The target is a bacterial phosphoribosyl-ATP pyrophosphatase: MTDAVLSRLAATIRERRAAAADTSYTRQLLDAGPKRCAKKLGEEAAETIIAALSEDDDALTGEAADLVYHLIVLLESRDIAFDDVVAKLEKRMGVSGLAEKEARKSSSGC

The starting binder is a nanobody: EVQLVESGGGLVQPGGSLRLSCAASGFTISSYEMSWVRQAPGKGLEWIGEIDTDGDTYYNPSLKSLVTISRDNSKNTLYLQMNSLRAEDTATYYCTARDPDSRFFFLPEAYWGQGTTVTVSS

Computed backbone of the complex, before any changes:
Amino acid sequence: MTDAVLSRLAATIRERRAAAADTSYTRQLLDAGPKRCAKKLGEEAAETIIAALSEDDDALTGEAADLVYHLIVLLESRDIAFDDVVAKLEKRMGVSGLAEKEARKSSSGC
Amino acid sequence: EVQLVESGGGLVQPGGSLRLSCAASGFTISSYEMSWVRQAPGKGLEWIGEIDTDGDTYYNPSLKSLVTISRDNSKNTLYLQMNSLRAEDTATYYCTARDPDSRFFFLPEAYWGQGTTVTVSS
């Protein structure tokens, strides 16, 4: 469930980069380039810290969502797929070898 | 009531310069991310650039050498200075205002003016 939402978010951000008639906020950030995207990410990181220390759970959750969004936008502005970050995390958790092994078993016929 | 009114458009010769204005009412422009967008006849919308709440400016790389965005907070007015104008800069020019706290990333959520037309022709 959570993976599906993050995957949809990353895919939507990528699609907005290429859309000919798109005037969305996402498109404007990508057109402005990595410097603008990085500034927004830094702002959202600061807002998340402030919310964690002095605001309620709903505010913190909202700022965290904004932070994740802006991280993915920054990555896209540098042509890095969010899946590449996920792959690094999987390797650091020691999961990718087991997942590959299970995927090979599954593909043999159901 | 939020309003954005662009002005300063008109006929200008190639190589000329023009300054567009966008007078804002109903909100304080220094609290918003202010942008310029243009639409050439028969073409789609093209983002020109923006000035953020800190006063930092960002430009479409293809237009960067031609334009300068500024604002005068005491007059609540956004400006677009255009230099070395070419026929391809003929377009309707719009200013937009986006609330930096908006959380609708994929909708075109901004206040828009009605536009001012610039024609670059001999």

The site is mostly helical. It includes a basic patch (target Lys35, Arg36, Lys39 and Lys40) facing the binder's CDR1 and CDR2. CDR3 meets the target's Thr23 to Thr26 stretch, its acidic Glu63 and Asp66, and a largely nonpolar surface around its Leu9, Ile13 and Tyr69. Numbering is sequential along each chain and follows no antibody scheme.

Nothing here is measured: all structures and outcomes are computed predictions. Each mutant is compared with the parent sequence, the best design so far.

Problem. Binder Asp52 forms salt bridges with target Arg36 and Lys39, Arg103 pairs with target Glu63 and Asp66, and Leu107 grazes target Ser24 and Tyr25. What does D52N+R103N+L107H do?

Solution. The mutant ranks far lower and cannot be placed reliably on the target. Neutralizing two salt-bridging residues is a likely cause, though the three mutations cannot be judged separately.

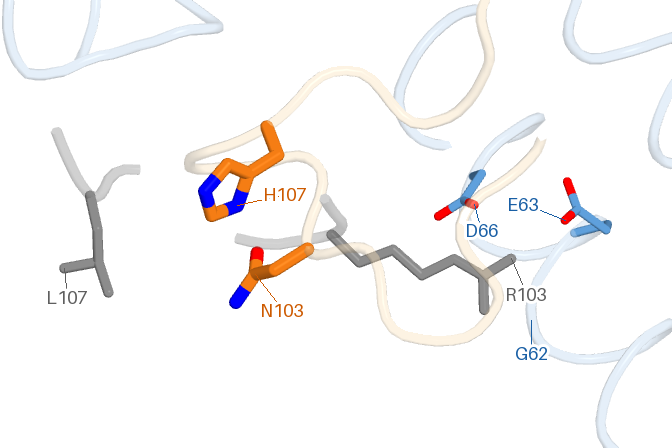
R103N and L107H are shown with target Gly62, Glu63 and Asp66, with old side chains gray, new ones orange and target residues blue. These views use one predicted model apiece and draw its polar contacts as dashes; only those that persist from model to model count as bonds in the text.

Problem. R103K alone replaces the arginine that pairs with target Glu63 and Asp66. How does lysine compare?

Solution. The ranking is essentially unchanged, and the parent sequence stays. Lys103 bridges only to target Asp66, and binder Phe105 loses its packing against target Tyr25. A positive charge near the acidic pair seems to be enough here.

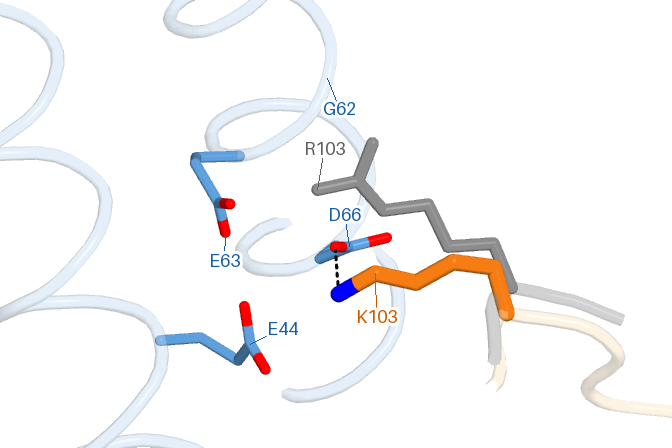
R103K is shown with target Glu44, Gly62, Glu63 and Asp66.

Problem. Binder Phe105 rests against target Tyr25, Asp66 and Tyr69, while its backbone hydrogen-bonds to target Thr26. What follows from F105V?

Solution. The mutant ranks about level and is not kept. Val105 still touches target Tyr25 and Tyr69, but the bonds to Thr26 and a few contacts elsewhere disappear. The contacts do not explain why this costs so little.

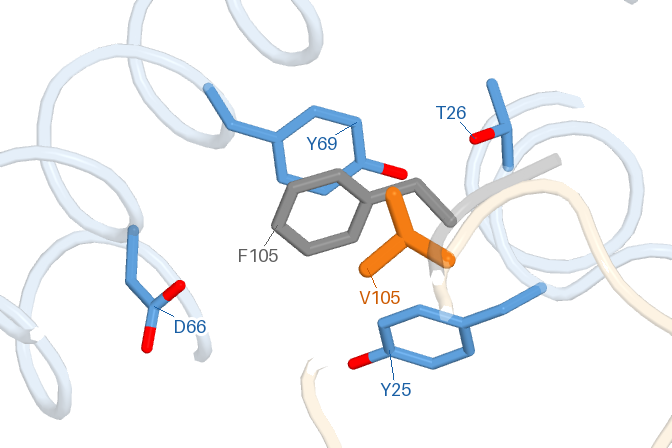
F105V is shown with target Tyr25, Thr26, Asp66 and Tyr69.

Problem. In CDR1, Glu33 forms salt bridges with target Arg36 and Lys40. What is the effect of E33R?

Solution. By the model, this mutant is far less likely to bind, and no dependable complex emerges. Arginine gives up the salt bridges and is probably repelled by the basic patch.

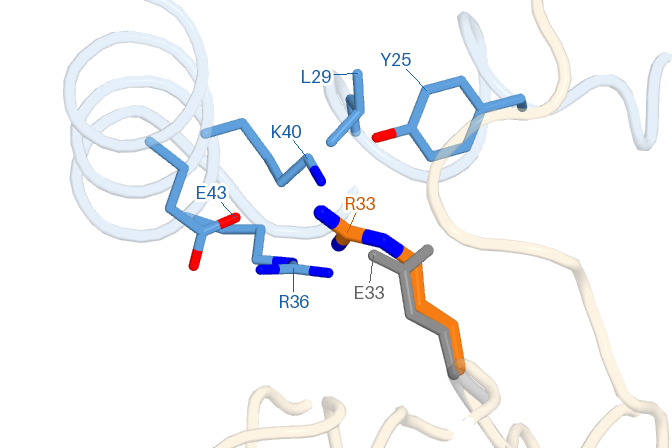
E33R is overlaid on the parent's pose near target Arg36, Lys40 and Glu43.

Problem. Glu109 in CDR3 has no consistent contact with the target. Does E109P matter?

Solution. The modelled interface improves, and the mutant becomes the parent sequence. Binder Pro109 and Trp112 now lie against target Thr23, and Leu107 gains a main-chain hydrogen bond with target Tyr25. Proline restricts the backbone and may hold the loop in a shape that fits this stretch.

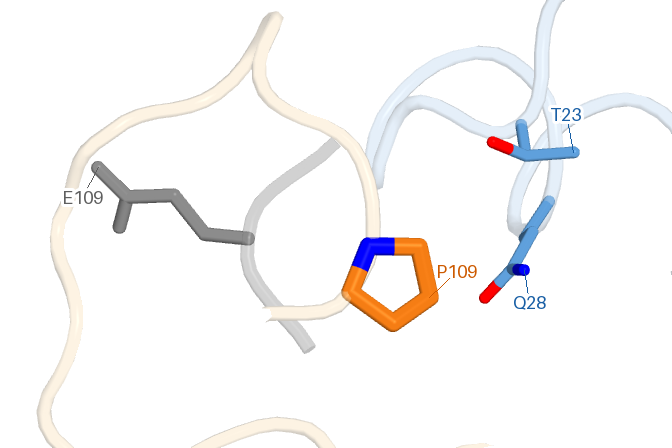
E109P is shown with target Thr23 and Gln28.

Problem. Binder Arg98 leans on target Tyr25, which binder Phe104 only brushes, and Phe106 nestles among target Leu9, Thr12, Ile13, Arg16 and Thr26. How does R98Q+F104L+F106G fare?

Solution. It ranks much lower, with no reliable binding arrangement. Removing the well-surrounded ring at 106 is a plausible cause, but the other mutations may contribute.

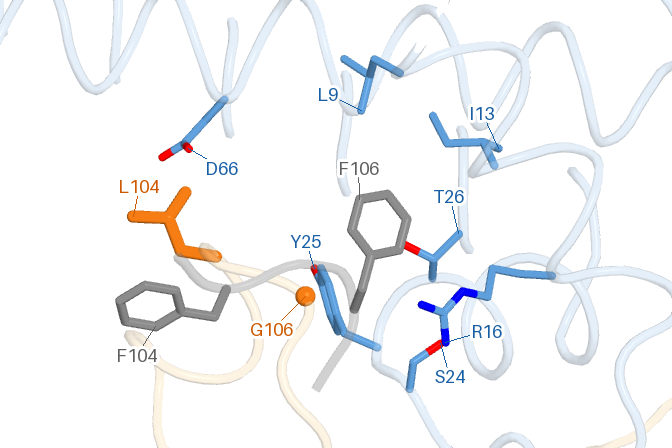
F106G and F104L are overlaid on the parent's pose near target Leu9, Ile13, Arg16 and Tyr25.

Problem. In the current parent sequence, Glu33 pairs with target Arg36. What happens with E33L?

Solution. The mutant is expected to be a far weaker binder, and its position on the target is uncertain. Leucine brings no positive charge, so losing the acid appears costly even without repulsion.

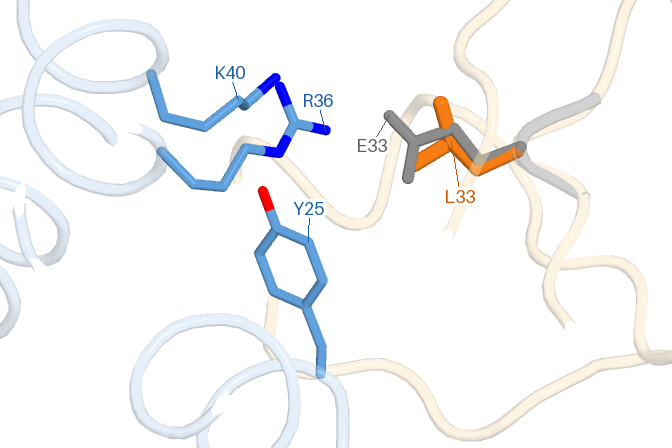
E33L is overlaid on the parent's pose near target Tyr25, Arg36 and Lys40.

Problem. Binder Phe105 touches target Tyr25 and Tyr69 and bonds through its backbone to target Thr26. What does adding a hydroxyl with F105Y do?

Solution. The mutant ranks far higher and is carried forward. Tyr105 keeps the contacts with target Thr26 and Tyr69, loses the packing on Tyr25 and gains a hydrogen bond to Asp66. Binder Pro108 also settles against target Thr23. A hydroxyl is a good partner for a carboxylate, which may account for the gain in this background.

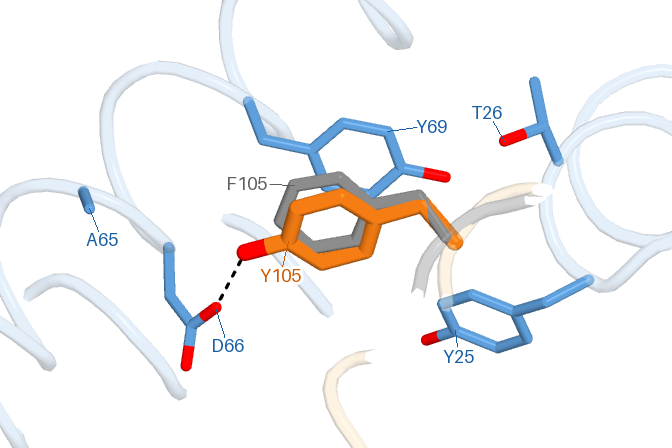
F105Y is shown with target Tyr25, Thr26, Asp66 and Tyr69.

Problem. Binder Glu33 pairs with target Arg36 and Lys40, Tyr105 bonds to target Thr26 and Asp66, and Phe106 covers target Leu9 and Ile13. What comes of E33D+Y105F+F106P?

Solution. Binding is much less likely by the model, which finds no convincing complex. The shorter acid may not reach its partners, while proline removes a ring and could distort the loop. No single mutation can be blamed.

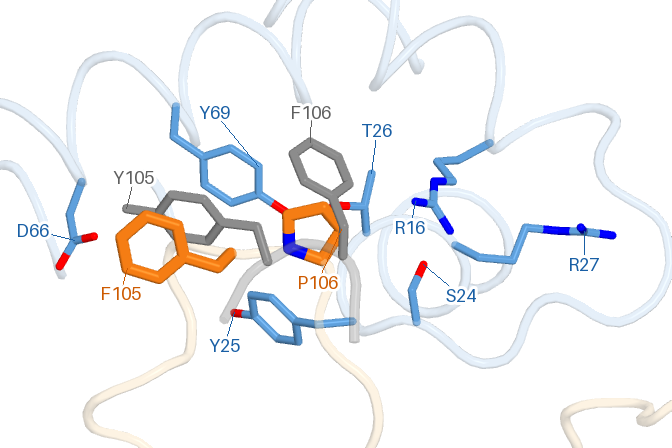
F106P and Y105F are overlaid on the parent's pose near target Arg16, Thr26, Asp66 and Tyr69.

Problem. Binder Glu33 and Glu50 both pair with target Arg36, and Phe106 occupies the nonpolar surface. How does E33W+E50Q+F106D compare?

Solution. It falls far below the parent sequence and has no trustworthy placement. Two acids leave the basic patch and a charge lands on a hydrophobic surface, any of which could hurt.

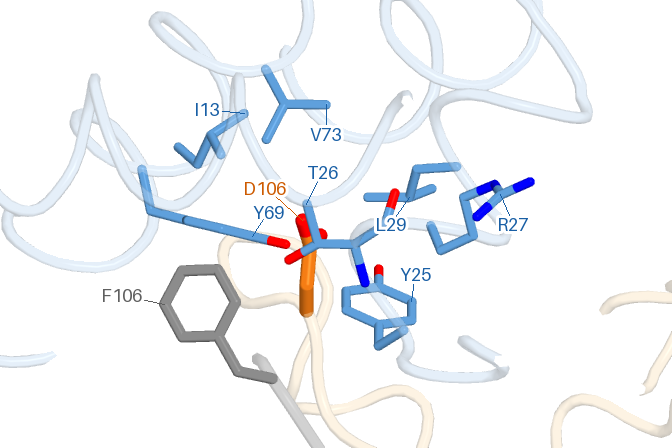
F106D is overlaid on the parent's pose near target Ile13, Thr26, Leu29 and Tyr69.

Problem. Binder Arg103 bridges target Glu63 and Asp66. What does R103P do?

Solution. A much weaker binder is predicted, without a well-defined complex. Unlike lysine, proline offers the acidic pair no charge, and it may also bend CDR3 unfavorably.

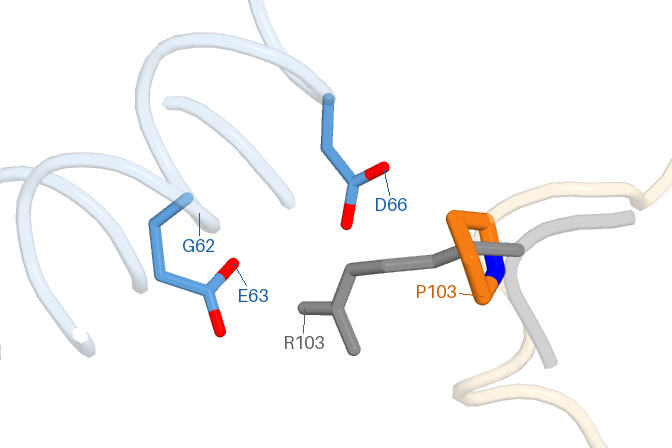
R103P is overlaid on the parent's pose near target Gly62, Glu63 and Asp66.

Problem. Binder Arg103 and Tyr105 both engage target Asp66, while Phe106 contacts target Leu9, Thr12, Ile13, Arg16 and Thr26. What is the result of R103K+Y105F+F106L?

Solution. The modelled interface deteriorates sharply. Lys103 misses target Glu63, Phe105 cannot hydrogen-bond to target Asp66, and Leu106 reaches only target Thr12 and Arg16. Each mutation is conservative, but the thinner packing and lost polar contacts may add up.

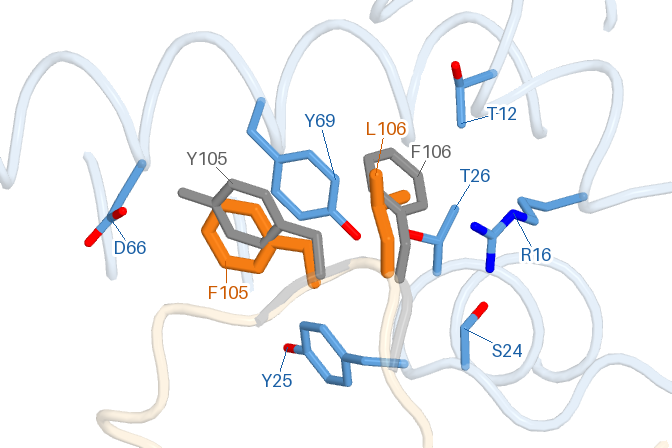
Y105F and F106L are shown with target Thr12, Arg16, Asp66 and Tyr69.

Problem. Tyr58 in CDR2 lies against target Arg36. How does Y58W fare?

Solution. The mutant is expected to be a stronger binder and becomes the parent sequence. Trp58 spans target Lys35, Arg36 and Lys39, and binder Tyr105 picks up contact with target Tyr25. The broader ring probably covers more of the long hydrocarbon stems of those basic side chains.

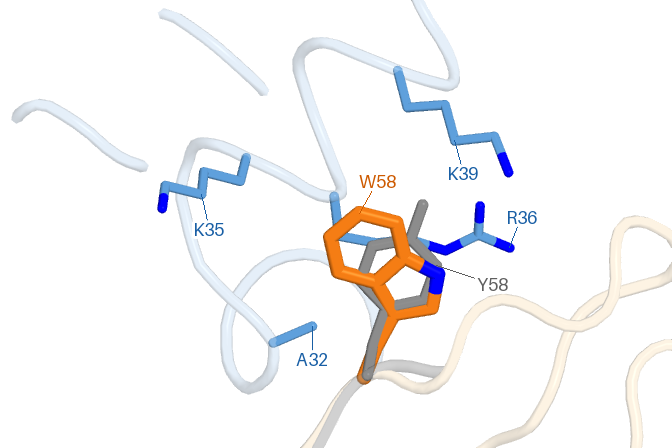
Y58W is shown with target Ala32, Lys35, Arg36 and Lys39.

Problem. In CDR3, Asp101 has no lasting target contact, Phe104 skims target Tyr25, and Leu107 bonds to that residue's backbone. What does D101R+F104Q+L107Y do?

Solution. It ranks higher, and all three mutations are kept. The new residues contact the target much as the old ones do, and binder Arg103 additionally touches target Gly62. These contacts do not clearly explain the gain or show which mutation supplies it.

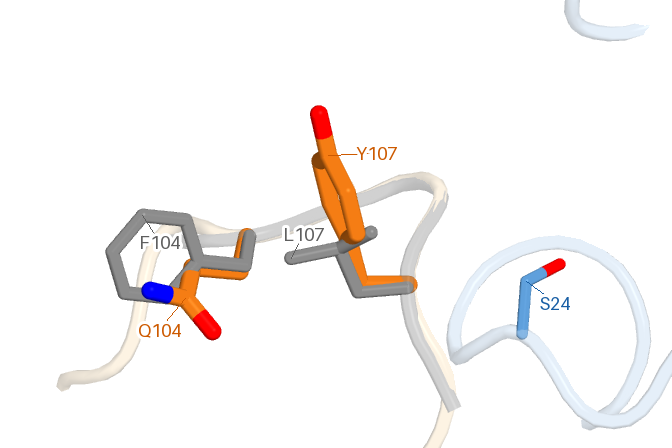
L107Y and F104Q are shown with target Ser24.

Problem. Binder Arg103 contacts target Gly62, Glu63 and Asp66, Tyr107 shares a backbone hydrogen bond with target Tyr25, and Pro108 now only grazes target Thr23 and Ser24. What follows from R103K+Y107G+P108L?

Solution. The mutant ranks lower. Lys103 keeps both salt bridges, but target Tyr25 loses its bond to binder position 107 and its packing with binder Tyr105. Adding a glycine and removing a proline may loosen the loop, though neither is tested alone.

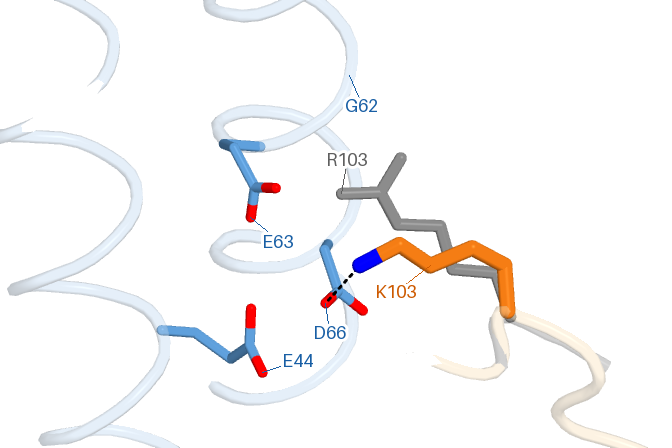
R103K is shown with target Glu44, Gly62, Glu63 and Asp66.

Problem. Asp56 in CDR2 forms a salt bridge with target Lys39. What happens with D56W?

Solution. Predicted binding is about the same, so the parent sequence stays. Trp56 lies along target Lys39, and this packing may offset the lost bridge, particularly as binder Asp52 and Asp54 also pair with that lysine.

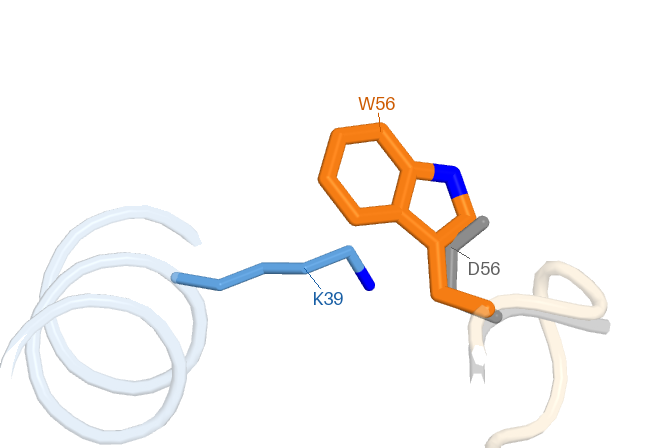
D56W is shown with target Lys39.

Problem. Binder Tyr105 sits against target Tyr25, Asp66 and Tyr69, with hydrogen bonds to Asp66 and Thr26. What does Y105F do on its own?

Solution. The ranking hardly moves, and tyrosine is retained. Phe105 loses the hydrogen bond to target Asp66 but keeps the other contacts and adds target His70. Given the large earlier gain from F105Y, the hydroxyl's value seems to depend on the surrounding sequence.

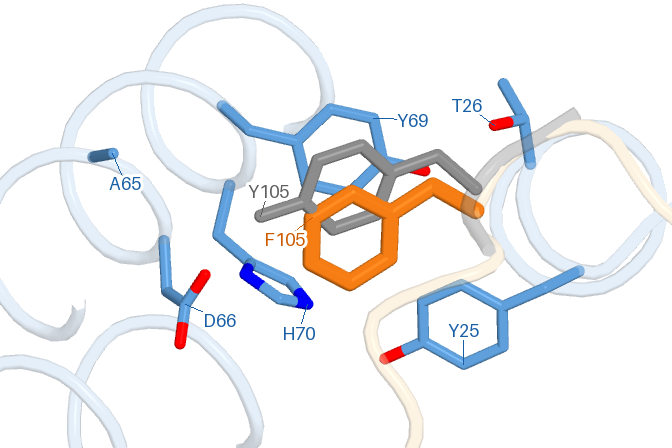
Y105F is shown with target Tyr25, Asp66, Tyr69 and His70.

Problem. Binder Phe106 contacts target Leu9, Thr12, Ile13, Arg16, Thr26 and Tyr69. How does F106Y compare?

Solution. The modelled interface deteriorates, and phenylalanine stays. Tyr106 makes a backbone hydrogen bond to target Arg16 but no longer packs against it, Ile13 or Thr26. The hydroxyl probably fits poorly on this largely nonpolar surface and shifts the ring.

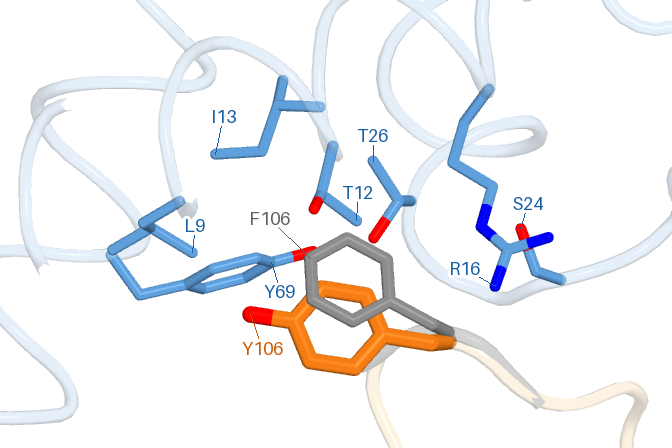
F106Y is shown with target Leu9, Thr12, Ile13, Arg16 and Tyr69.

The best design carries Y58W+D101R+F104Q+F105Y+L107Y+E109P and ranks far above the start, with a confidently predicted interface.

Its sequence is: EVQLVESGGGLVQPGGSLRLSCAASGFTISSYEMSWVRQAPGKGLEWIGEIDTDGDTWYNPSLKSLVTISRDNSKNTLYLQMNSLRAEDTATYYCTARDPRSRQYFYPPAYWGQGTTVTVSS

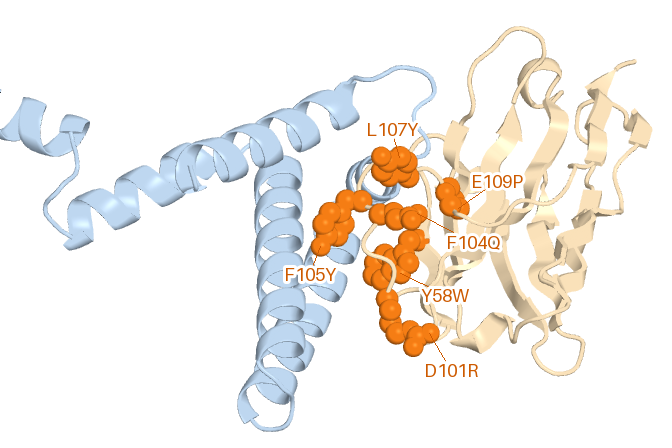
The whole final complex is shown with the target pale blue, the binder pale orange and the side chains that differ from the start as orange spheres.

Against this target, the predictions favor acids facing the basic patch. Binder Glu33 has the clearest support, since both arginine and leucine there rank far lower. Binder Glu50 and Asp52 also form salt bridges but are changed only alongside other residues, while position 56 tolerates tryptophan. At binder position 58, tryptophan is preferred to tyrosine across the basic side chains.

In CDR3, the predictions favor a positive residue at 103 opposite target Glu63 and Asp66, and phenylalanine at 106 against target Leu9, Thr12 and Ile13. Binder position 105 is more forgiving, with tyrosine matching or beating phenylalanine depending on the background. Proline is favored at 109, along with a loop backbone that can hydrogen-bond to target Tyr25 and Thr26. The changes to avoid are loss of the acid at 33, proline at 103 and tyrosine at 106. On the less direct evidence of combined mutations, the predictions also disfavor smaller or charged residues at 106 and added flexibility at 107 and 108.